Antibody Fv mutants against a bacterial thioesterase domain-containing protein

The target was a bacterial thioesterase domain-containing protein: MKDVFKNLVPPPTAQLLGWELIDVDVEQGTIRIAFHPDERMLNPHGTVQGGIVAAMLDDTMVPALYALTGGQYLASTIDLNVSFIRPVQPGRVIAEGRVVNRGRSVVFMEAELLSEDGKLLARATSSGIPIELAK

The starting Fv, numbered sequentially along its heavy (H:) and light (L:) chains, was: VH: EVQLVQSGAEVKKPGSSVKVSCKASGGTFDGRRISWVRQAPGQGLEWMGGIRPFLDTTNYAQKFQGRVTITADESTSTAYMELSSLRSEDTAVYYCARRGSLLSSGSGSWGQGTLVTVSS VL: NFMLTQPHSVSESPGKTVTISCTRSSGSFGDQFLYWYQQRPGSAPTTVIYRGSKRPSGVPDRFSGSIDSSSNSASLTISGLKTEDEADYYCQSIDYANDLDVFGGGTKLTVL

In silico complex, binder last:
Amino acid sequence: MKDVFKNLVPPPTAQLLGWELIDVDVEQGTIRIAFHPDERMLNPHGTVQGGIVAAMLDDTMVPALYALTGGQYLASTIDLNVSFIRPVQPGRVIAEGRVVNRGRSVVFMEAELLSEDGKLLARATSSGIPIELAK
Amino acid sequence: EVQLVQSGAEVKKPGSSVKVSCKASGGTFDGRRISWVRQAPGQGLEWMGGIRPFLDTTNYAQKFQGRVTITADESTSTAYMELSSLRSEDTAVYYCARRGSLLSSGSGSWGQGTLVTVSS
Amino acid sequence: NFMLTQPHSVSESPGKTVTISCTRSSGSFGDQFLYWYQQRPGSAPTTVIYRGSKRPSGVPDRFSGSIDSSSNSASLTISGLKTEDEADYYCQSIDYANDLDVFGGGTKLTVL
């Protein structure tokens, strides 16, 4: 399992967002990711733009399927629903994603974004198509 | 619902080492952090360190840095804590523990504890 | 780094309500990394609250958790006290900046 992430070259969006793997729980189908939004990602009010928050949550849920399947599948997003609960400040933030249900044709996922001190910032649900990766 | 089962009590002499095991029963290691926490007689809980088995990364409390080694074997779903250069004040019950995840209803679990007695 | 401070002991009569505090020394107290453990004599700790206010299966609803941001503290509240609630109680949080688990000193609850 750990080898599926160890040599992975992160995609440009993961590099942009400062994607950092913290933890994986294959039995529960969860993944925990840190992100590092910075001043380039702020709205005029000085908080992280909602579209960037959505991108961080999506980039938590998609890797959850990848981890659960031993690197066999990525989710291709069908929908993404985000609730913005608190403003997100620049700096390190923590997200957890979970595969809720995995069907043959559709996977359902959820995620939450937290400040480092443990405040809920945003949550999301999504559905996607599992796309098998080439061997 | 993973149950953590620890190795039995040990009596050790000062200057020796002890290695306590913590096996996941009713499931496998899934990569969540395994923490080691000790409790001296009449005292509170003291975090010693932990391991993330999936990432094979460890972190130790400063007090124990240099004396504690935490490892895990995913093939046997067993974590280990080894404490070296034992002293009488290391007499304690040693617990392993796993946190539950944020998005599941799991609360985590604690092992039953392993008494280590250090006496001459 | 932060510390969690608990009163050393509290006591109350059966049927009454007790509150055990857990004060964070620096930075704000978010509830998502906050745990409460119960430890009876001779036994391992068990979780009674996680994510600040959630109860694991099997924990009665007379156990509740809350955070008061004005005092930067968490509280475990046990209503309808029973003699079986006599135990040590620990709060615990996570210092993600330093990658540490932080425990409070523990509170001995006596049910008179």

Every structure and effect on binding described here came from computational prediction rather than laboratory measurement.

The first mutant, H:D30S, was predicted to enhance binding. In CDR-H1, the aspartate had rested against target D25, close to the negative charges of both D25 and E27. Serine only grazed this stretch, so the gain probably came from relieving repulsion. This mutant became the parent sequence.

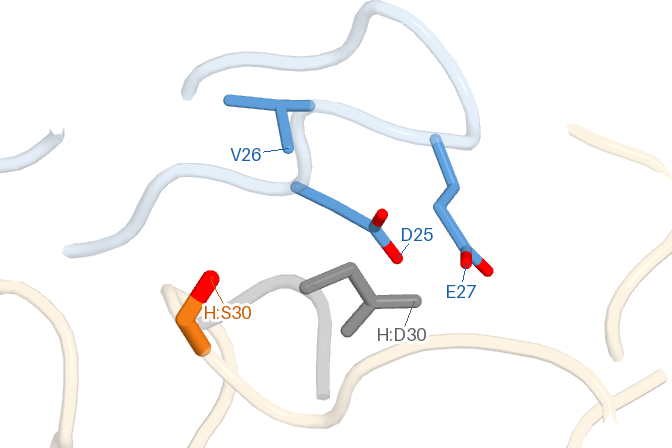
H:D30S beside target D25, V26 and E27, with the old side chain gray, the new one orange and target residues blue. The close-ups each come from a single predicted structure, whose polar contacts are dashed; a bond that most other predictions lack is treated as absent in the text.

With L:S28Y+L:Q32I in place, predicted binding was far weaker than for the parent sequence. In CDR-L1, L:S28 had hydrogen-bonded to target D117 and K119, while L:Q32 lay against L114, G118 and L120 and paired its backbone with G118. The mutant could not be placed reliably on the target. Crowding by tyrosine was one plausible cause, but the two effects could not be separated. Neither mutation was kept.

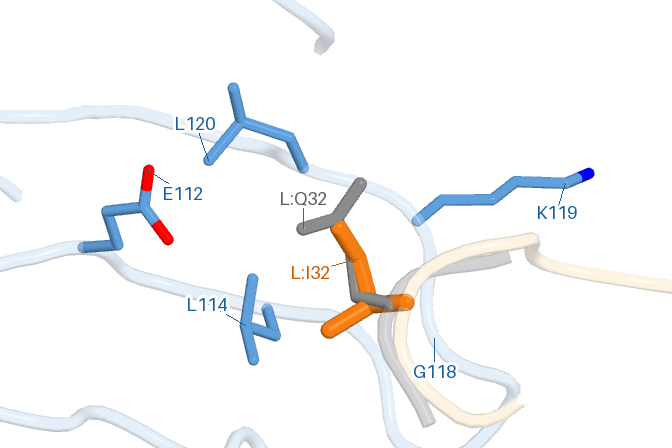
L:Q32I with target L114, G118 and L120.

L:R51Y was classified as strongly affinity-reducing in the prediction and was dropped. The CDR-L2 arginine had formed a salt bridge with target E112, which neutral tyrosine could not reproduce. No dependable binding arrangement emerged, suggesting that this charge pair helped anchor the light chain.

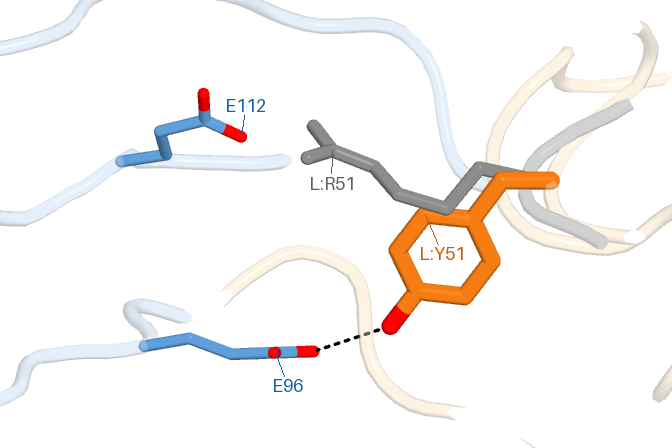
L:R51Y near target E96 and E112.

For H:F54T+L:F29Y, the predicted call was reduced binding. The CDR-H2 phenylalanine had spread across target K2, D3, F5, L21 and V24, whereas the small threonine reached only D3. In CDR-L1, either aromatic residue merely brushed target D117 and K119. Lost hydrophobic packing at H:54 was thus the likelier cause, although it was not tested alone. The parent sequence stood.

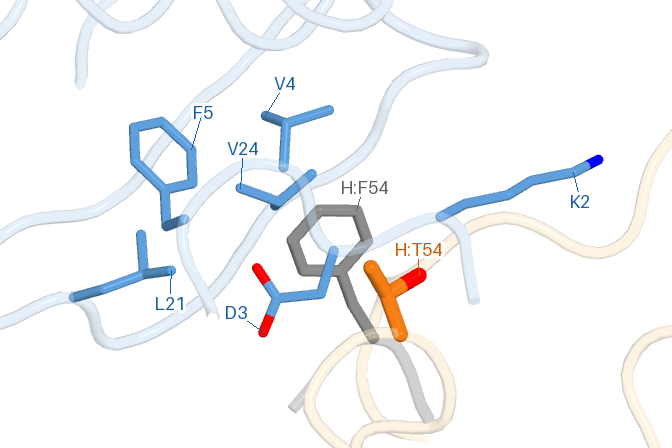
H:F54T among target K2, D3, F5, L21 and V24.

With H:R32K, modelled binding was about the same as for the parent sequence. The CDR-H1 arginine had made a salt bridge with target D25 and a backbone hydrogen bond with V24; lysine only skimmed D23. Elsewhere, H:S101 gained a hydrogen bond to target T30, and H:R99 no longer sat near the like charge of target R32. These shifts may have offset the losses. Arginine was retained.

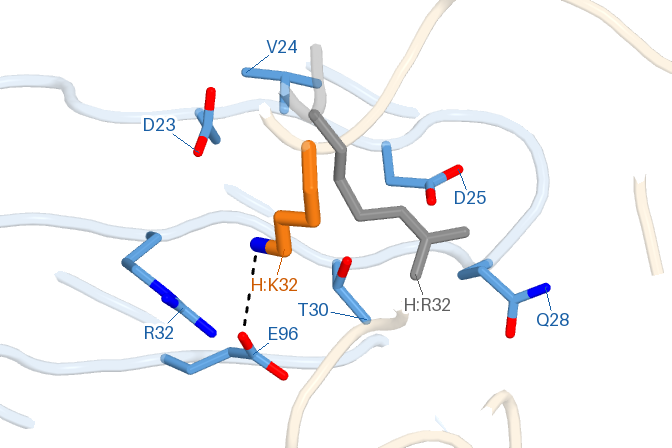
H:R32K with target D23, V24, D25 and T30.

The prediction classed L:F33T as strongly affinity-reducing. This CDR-L1 ring had covered target I94 and L114 along with D117 and G118. Threonine lost both hydrophobic partners and scarcely reached the other two, which suggested that the patch needed a large nonpolar side chain. The mutation was discarded.

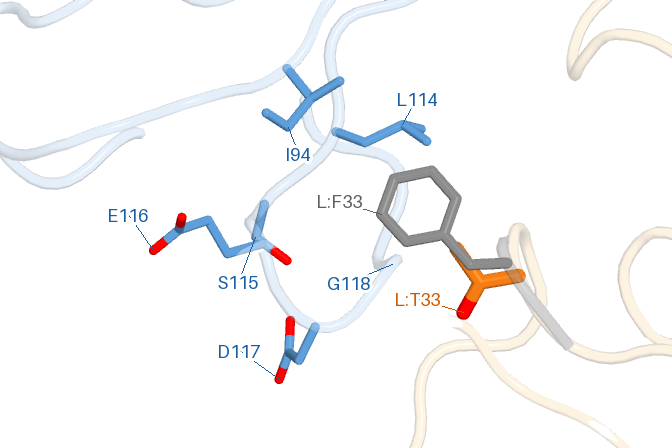
L:F33T beside target I94, L114, D117 and G118.

H:G31L+H:L103N was predicted to reduce binding. In CDR-H3, H:L103 had lain across target E96, G97, R98, E110 and E112, with backbone hydrogen bonds to E96 and R98. Asparagine instead met Q28, T30 and R98, bonding to the Q28 backbone. The new CDR-H1 leucine found no lasting partner where glycine had made only glancing contact. The polar replacement at H:103 probably filled its site less well, though either mutation could have contributed. Both were dropped.

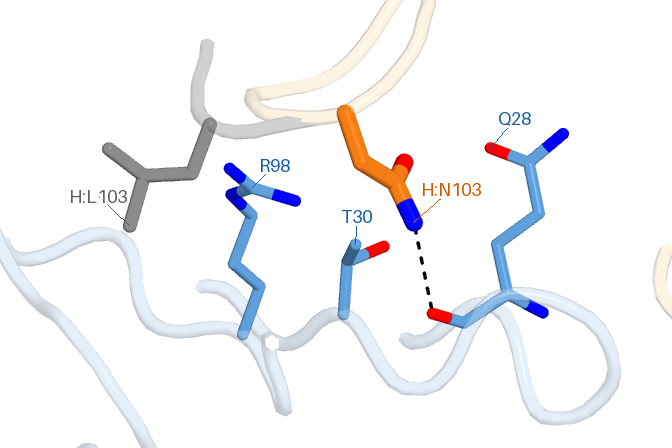
H:L103N with target Q28, T30 and R98, the earlier binder superimposed on the new pose.

With H:S104I+L:Q32S in place, computed binding was stronger than for the parent sequence. In CDR-H3, serine had touched only target Q28, and the larger isoleucine extended to T30 and R98. In CDR-L1, the new serine gave up target L120 but kept L114 and the backbone pairing with G118, adding a hydrogen bond to that backbone. Broader packing, the added bond or both could have explained the gain. The pair entered the parent sequence.

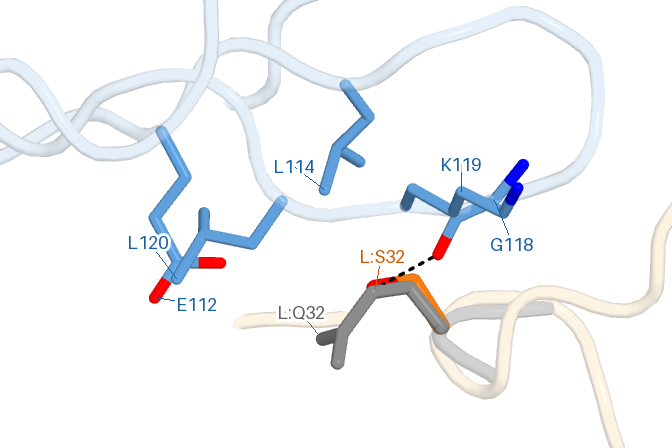
L:Q32S with target L114, G118 and L120.

L:I94E+L:Y96F was classified as strongly affinity-enhancing in the prediction. In CDR-L3, isoleucine had hardly reached target R32, whereas glutamate formed a salt bridge with it. Phenylalanine lost the tyrosine's hydrogen bond to that arginine but still rested on target I22 and I94, and also packed against R92. The unfavorable approach of H:R99 to target R32 disappeared too. Giving that target arginine an acidic partner plausibly mattered, although neither mutation was isolated. Both were carried forward.

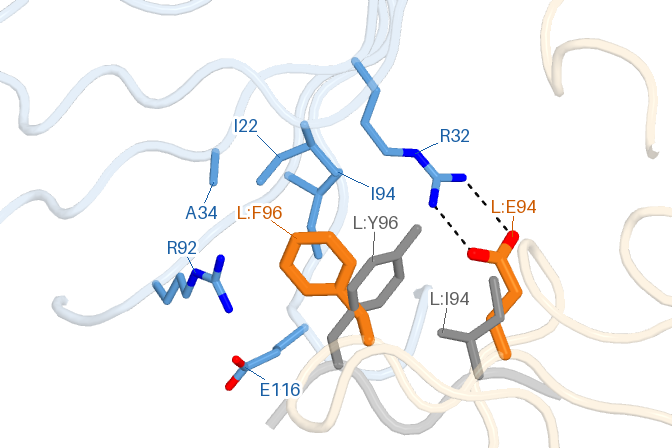
L:I94E+L:Y96F with target I22, R32, R92 and I94.

For H:L103K, the predicted call was reduced binding. Lysine gained a salt bridge with target E112 and stayed against E96 and R98, but lost the leucine's packing with G97, E110 and E112. H:R99 again approached target R32. Despite the surrounding glutamates, a nonpolar fit across these strands seemed worth more than an added charge pair, and leucine stayed.

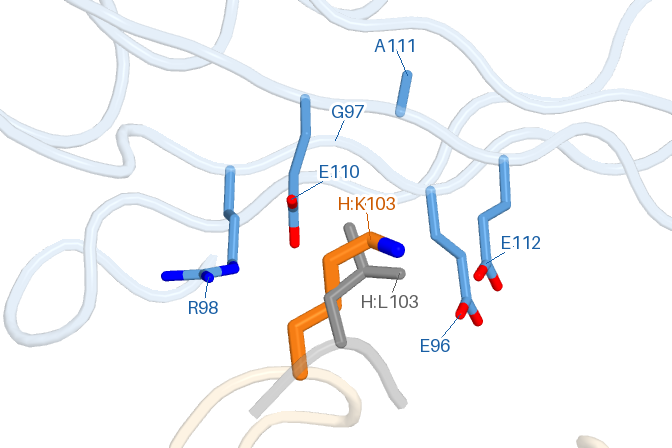
H:L103K among target E96, G97, R98, E110 and E112.

With H:R52D+H:L55Y, binding was expected to be far weaker than for the parent sequence. In CDR-H2, H:R52 had formed a salt bridge with target D23 and hydrogen-bonded to the I22 backbone, while H:L55 nestled against L21 and I22. The mutant's position on the target was too uncertain to read contacts from. Aspartate may have repelled D23, and tyrosine may have been too bulky. Neither was adopted.

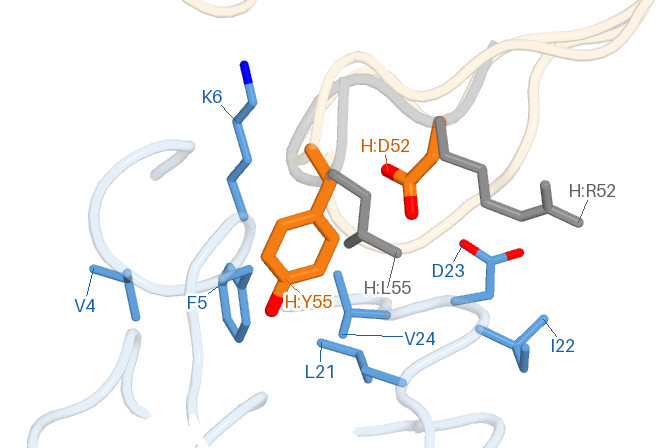
H:R52D+H:L55Y near target L21, I22 and D23, the mutant superimposed on the earlier design's pose.

The computed classification of H:R33M+H:L103I was affinity-reducing. In CDR-H1, methionine lost the backbone hydrogen bond that H:R33 had made to target D23. Isoleucine kept most of the leucine's partners, exchanging target E112 for A111. Hydrogen bonds from H:S30 to target D25 and from H:R32 to target T30 also vanished, so a disturbed CDR-H1 was one possible cause, and the altered branching at H:103 another. The parent sequence was unchanged.

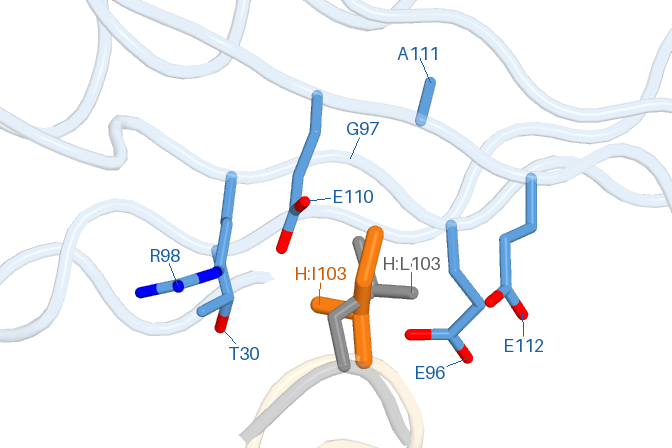
H:L103I with target E96, R98, E110, A111 and E112.

H:S101G+L:G30S was predicted to reduce binding greatly. In CDR-H3, glycine gave up the serine's packing against target T30. In CDR-L1, the new serine bonded to the backbone of target D117 and G118, replacing the glycine's direct backbone pairing with D117. H:R32 and H:R33 lost hydrogen bonds as well. A looser CDR-H3 or a reshaped CDR-L1 could have been responsible, and the pair was set aside.

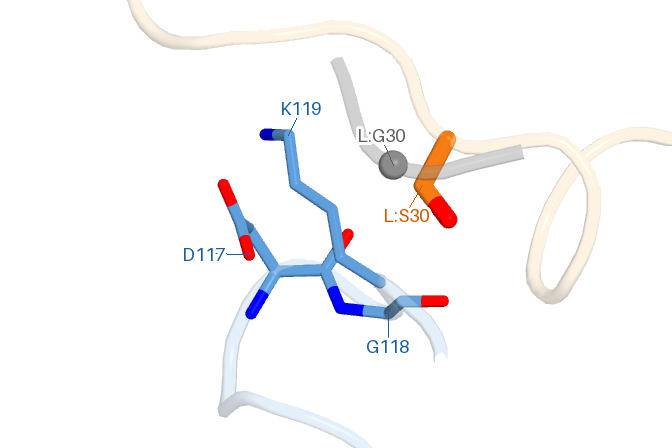
L:G30S beside target D117, G118 and K119.

With H:R33P in place, modelled binding was weaker than for the parent sequence. Proline, which has no backbone amide hydrogen, touched target D23 without the former hydrogen bond. H:R52 lost its packing against target I22 and D23, and H:R32 its bond to T30. As in the mutant carrying methionine here, a new salt bridge from H:R98 to target D25 apparently failed to compensate. Proline was not kept.

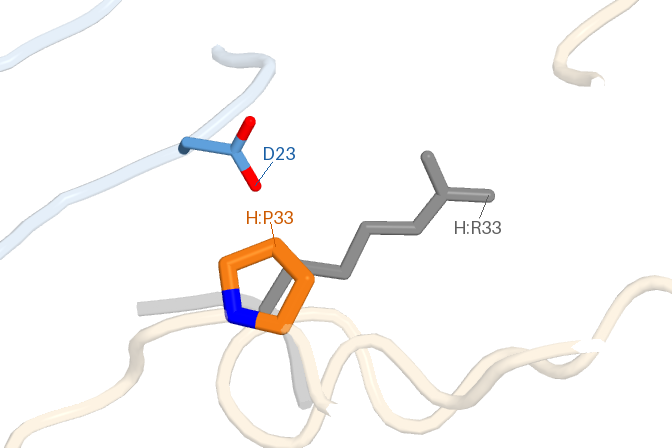
H:R33P next to target D23.

The best design overall carried H:D30S+H:S104I+L:Q32S+L:I94E+L:Y96F. It had a confidently modelled interface and was predicted to bind far better than the starting Fv.

Its sequence was: VH: EVQLVQSGAEVKKPGSSVKVSCKASGGTFSGRRISWVRQAPGQGLEWMGGIRPFLDTTNYAQKFQGRVTITADESTSTAYMELSSLRSEDTAVYYCARRGSLLISGSGSWGQGTLVTVSS VL: NFMLTQPHSVSESPGKTVTISCTRSSGSFGDSFLYWYQQRPGSAPTTVIYRGSKRPSGVPDRFSGSIDSSSNSASLTISGLKTEDEADYYCQSEDFANDLDVFGGGTKLTVL

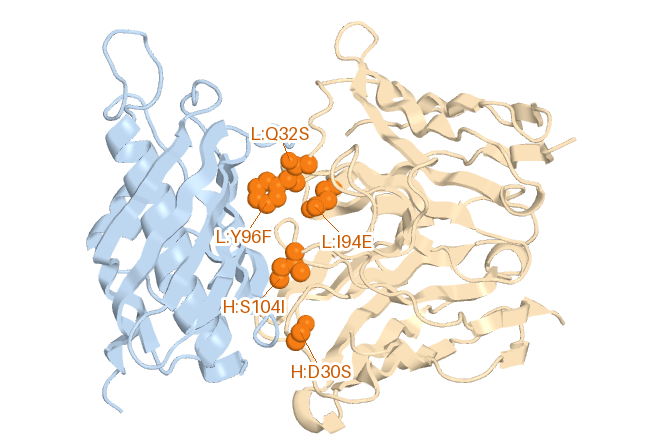
The final complex, with the target pale blue, the binder pale orange and side chains that differ from the start as orange spheres.

Taken together, the predictions favored matching the target's local charges: H:R52 opposite D23, L:R51 opposite E112, L:E94 opposite R32, and a neutral serine at H:30 beside acidic D25 and E27. H:32 accepted either arginine or lysine. H:D56 also paired with target K2 and K6 in the final model, but was never varied.

They favored aromatic rings at H:54, over target F5 and V24, at L:33, over I94 and L114, and at L:96, over I22 and I94. In CDR-H3, the preferred combination placed leucine at H:103 and isoleucine at H:104. Small residues at L:28, L:30 and L:32 suited the target's D117 to K119 loop, while H:R33 and H:S101 maintained contact with target D23 and T30, respectively. Many of these preferences rested on paired mutations and were correspondingly less certain.

The predictions disfavored placing acids beside the target's acidic residues, shrinking the aromatic rings, making H:103 polar or charged, and disturbing backbone hydrogen bonds at H:33 or in CDR-L1.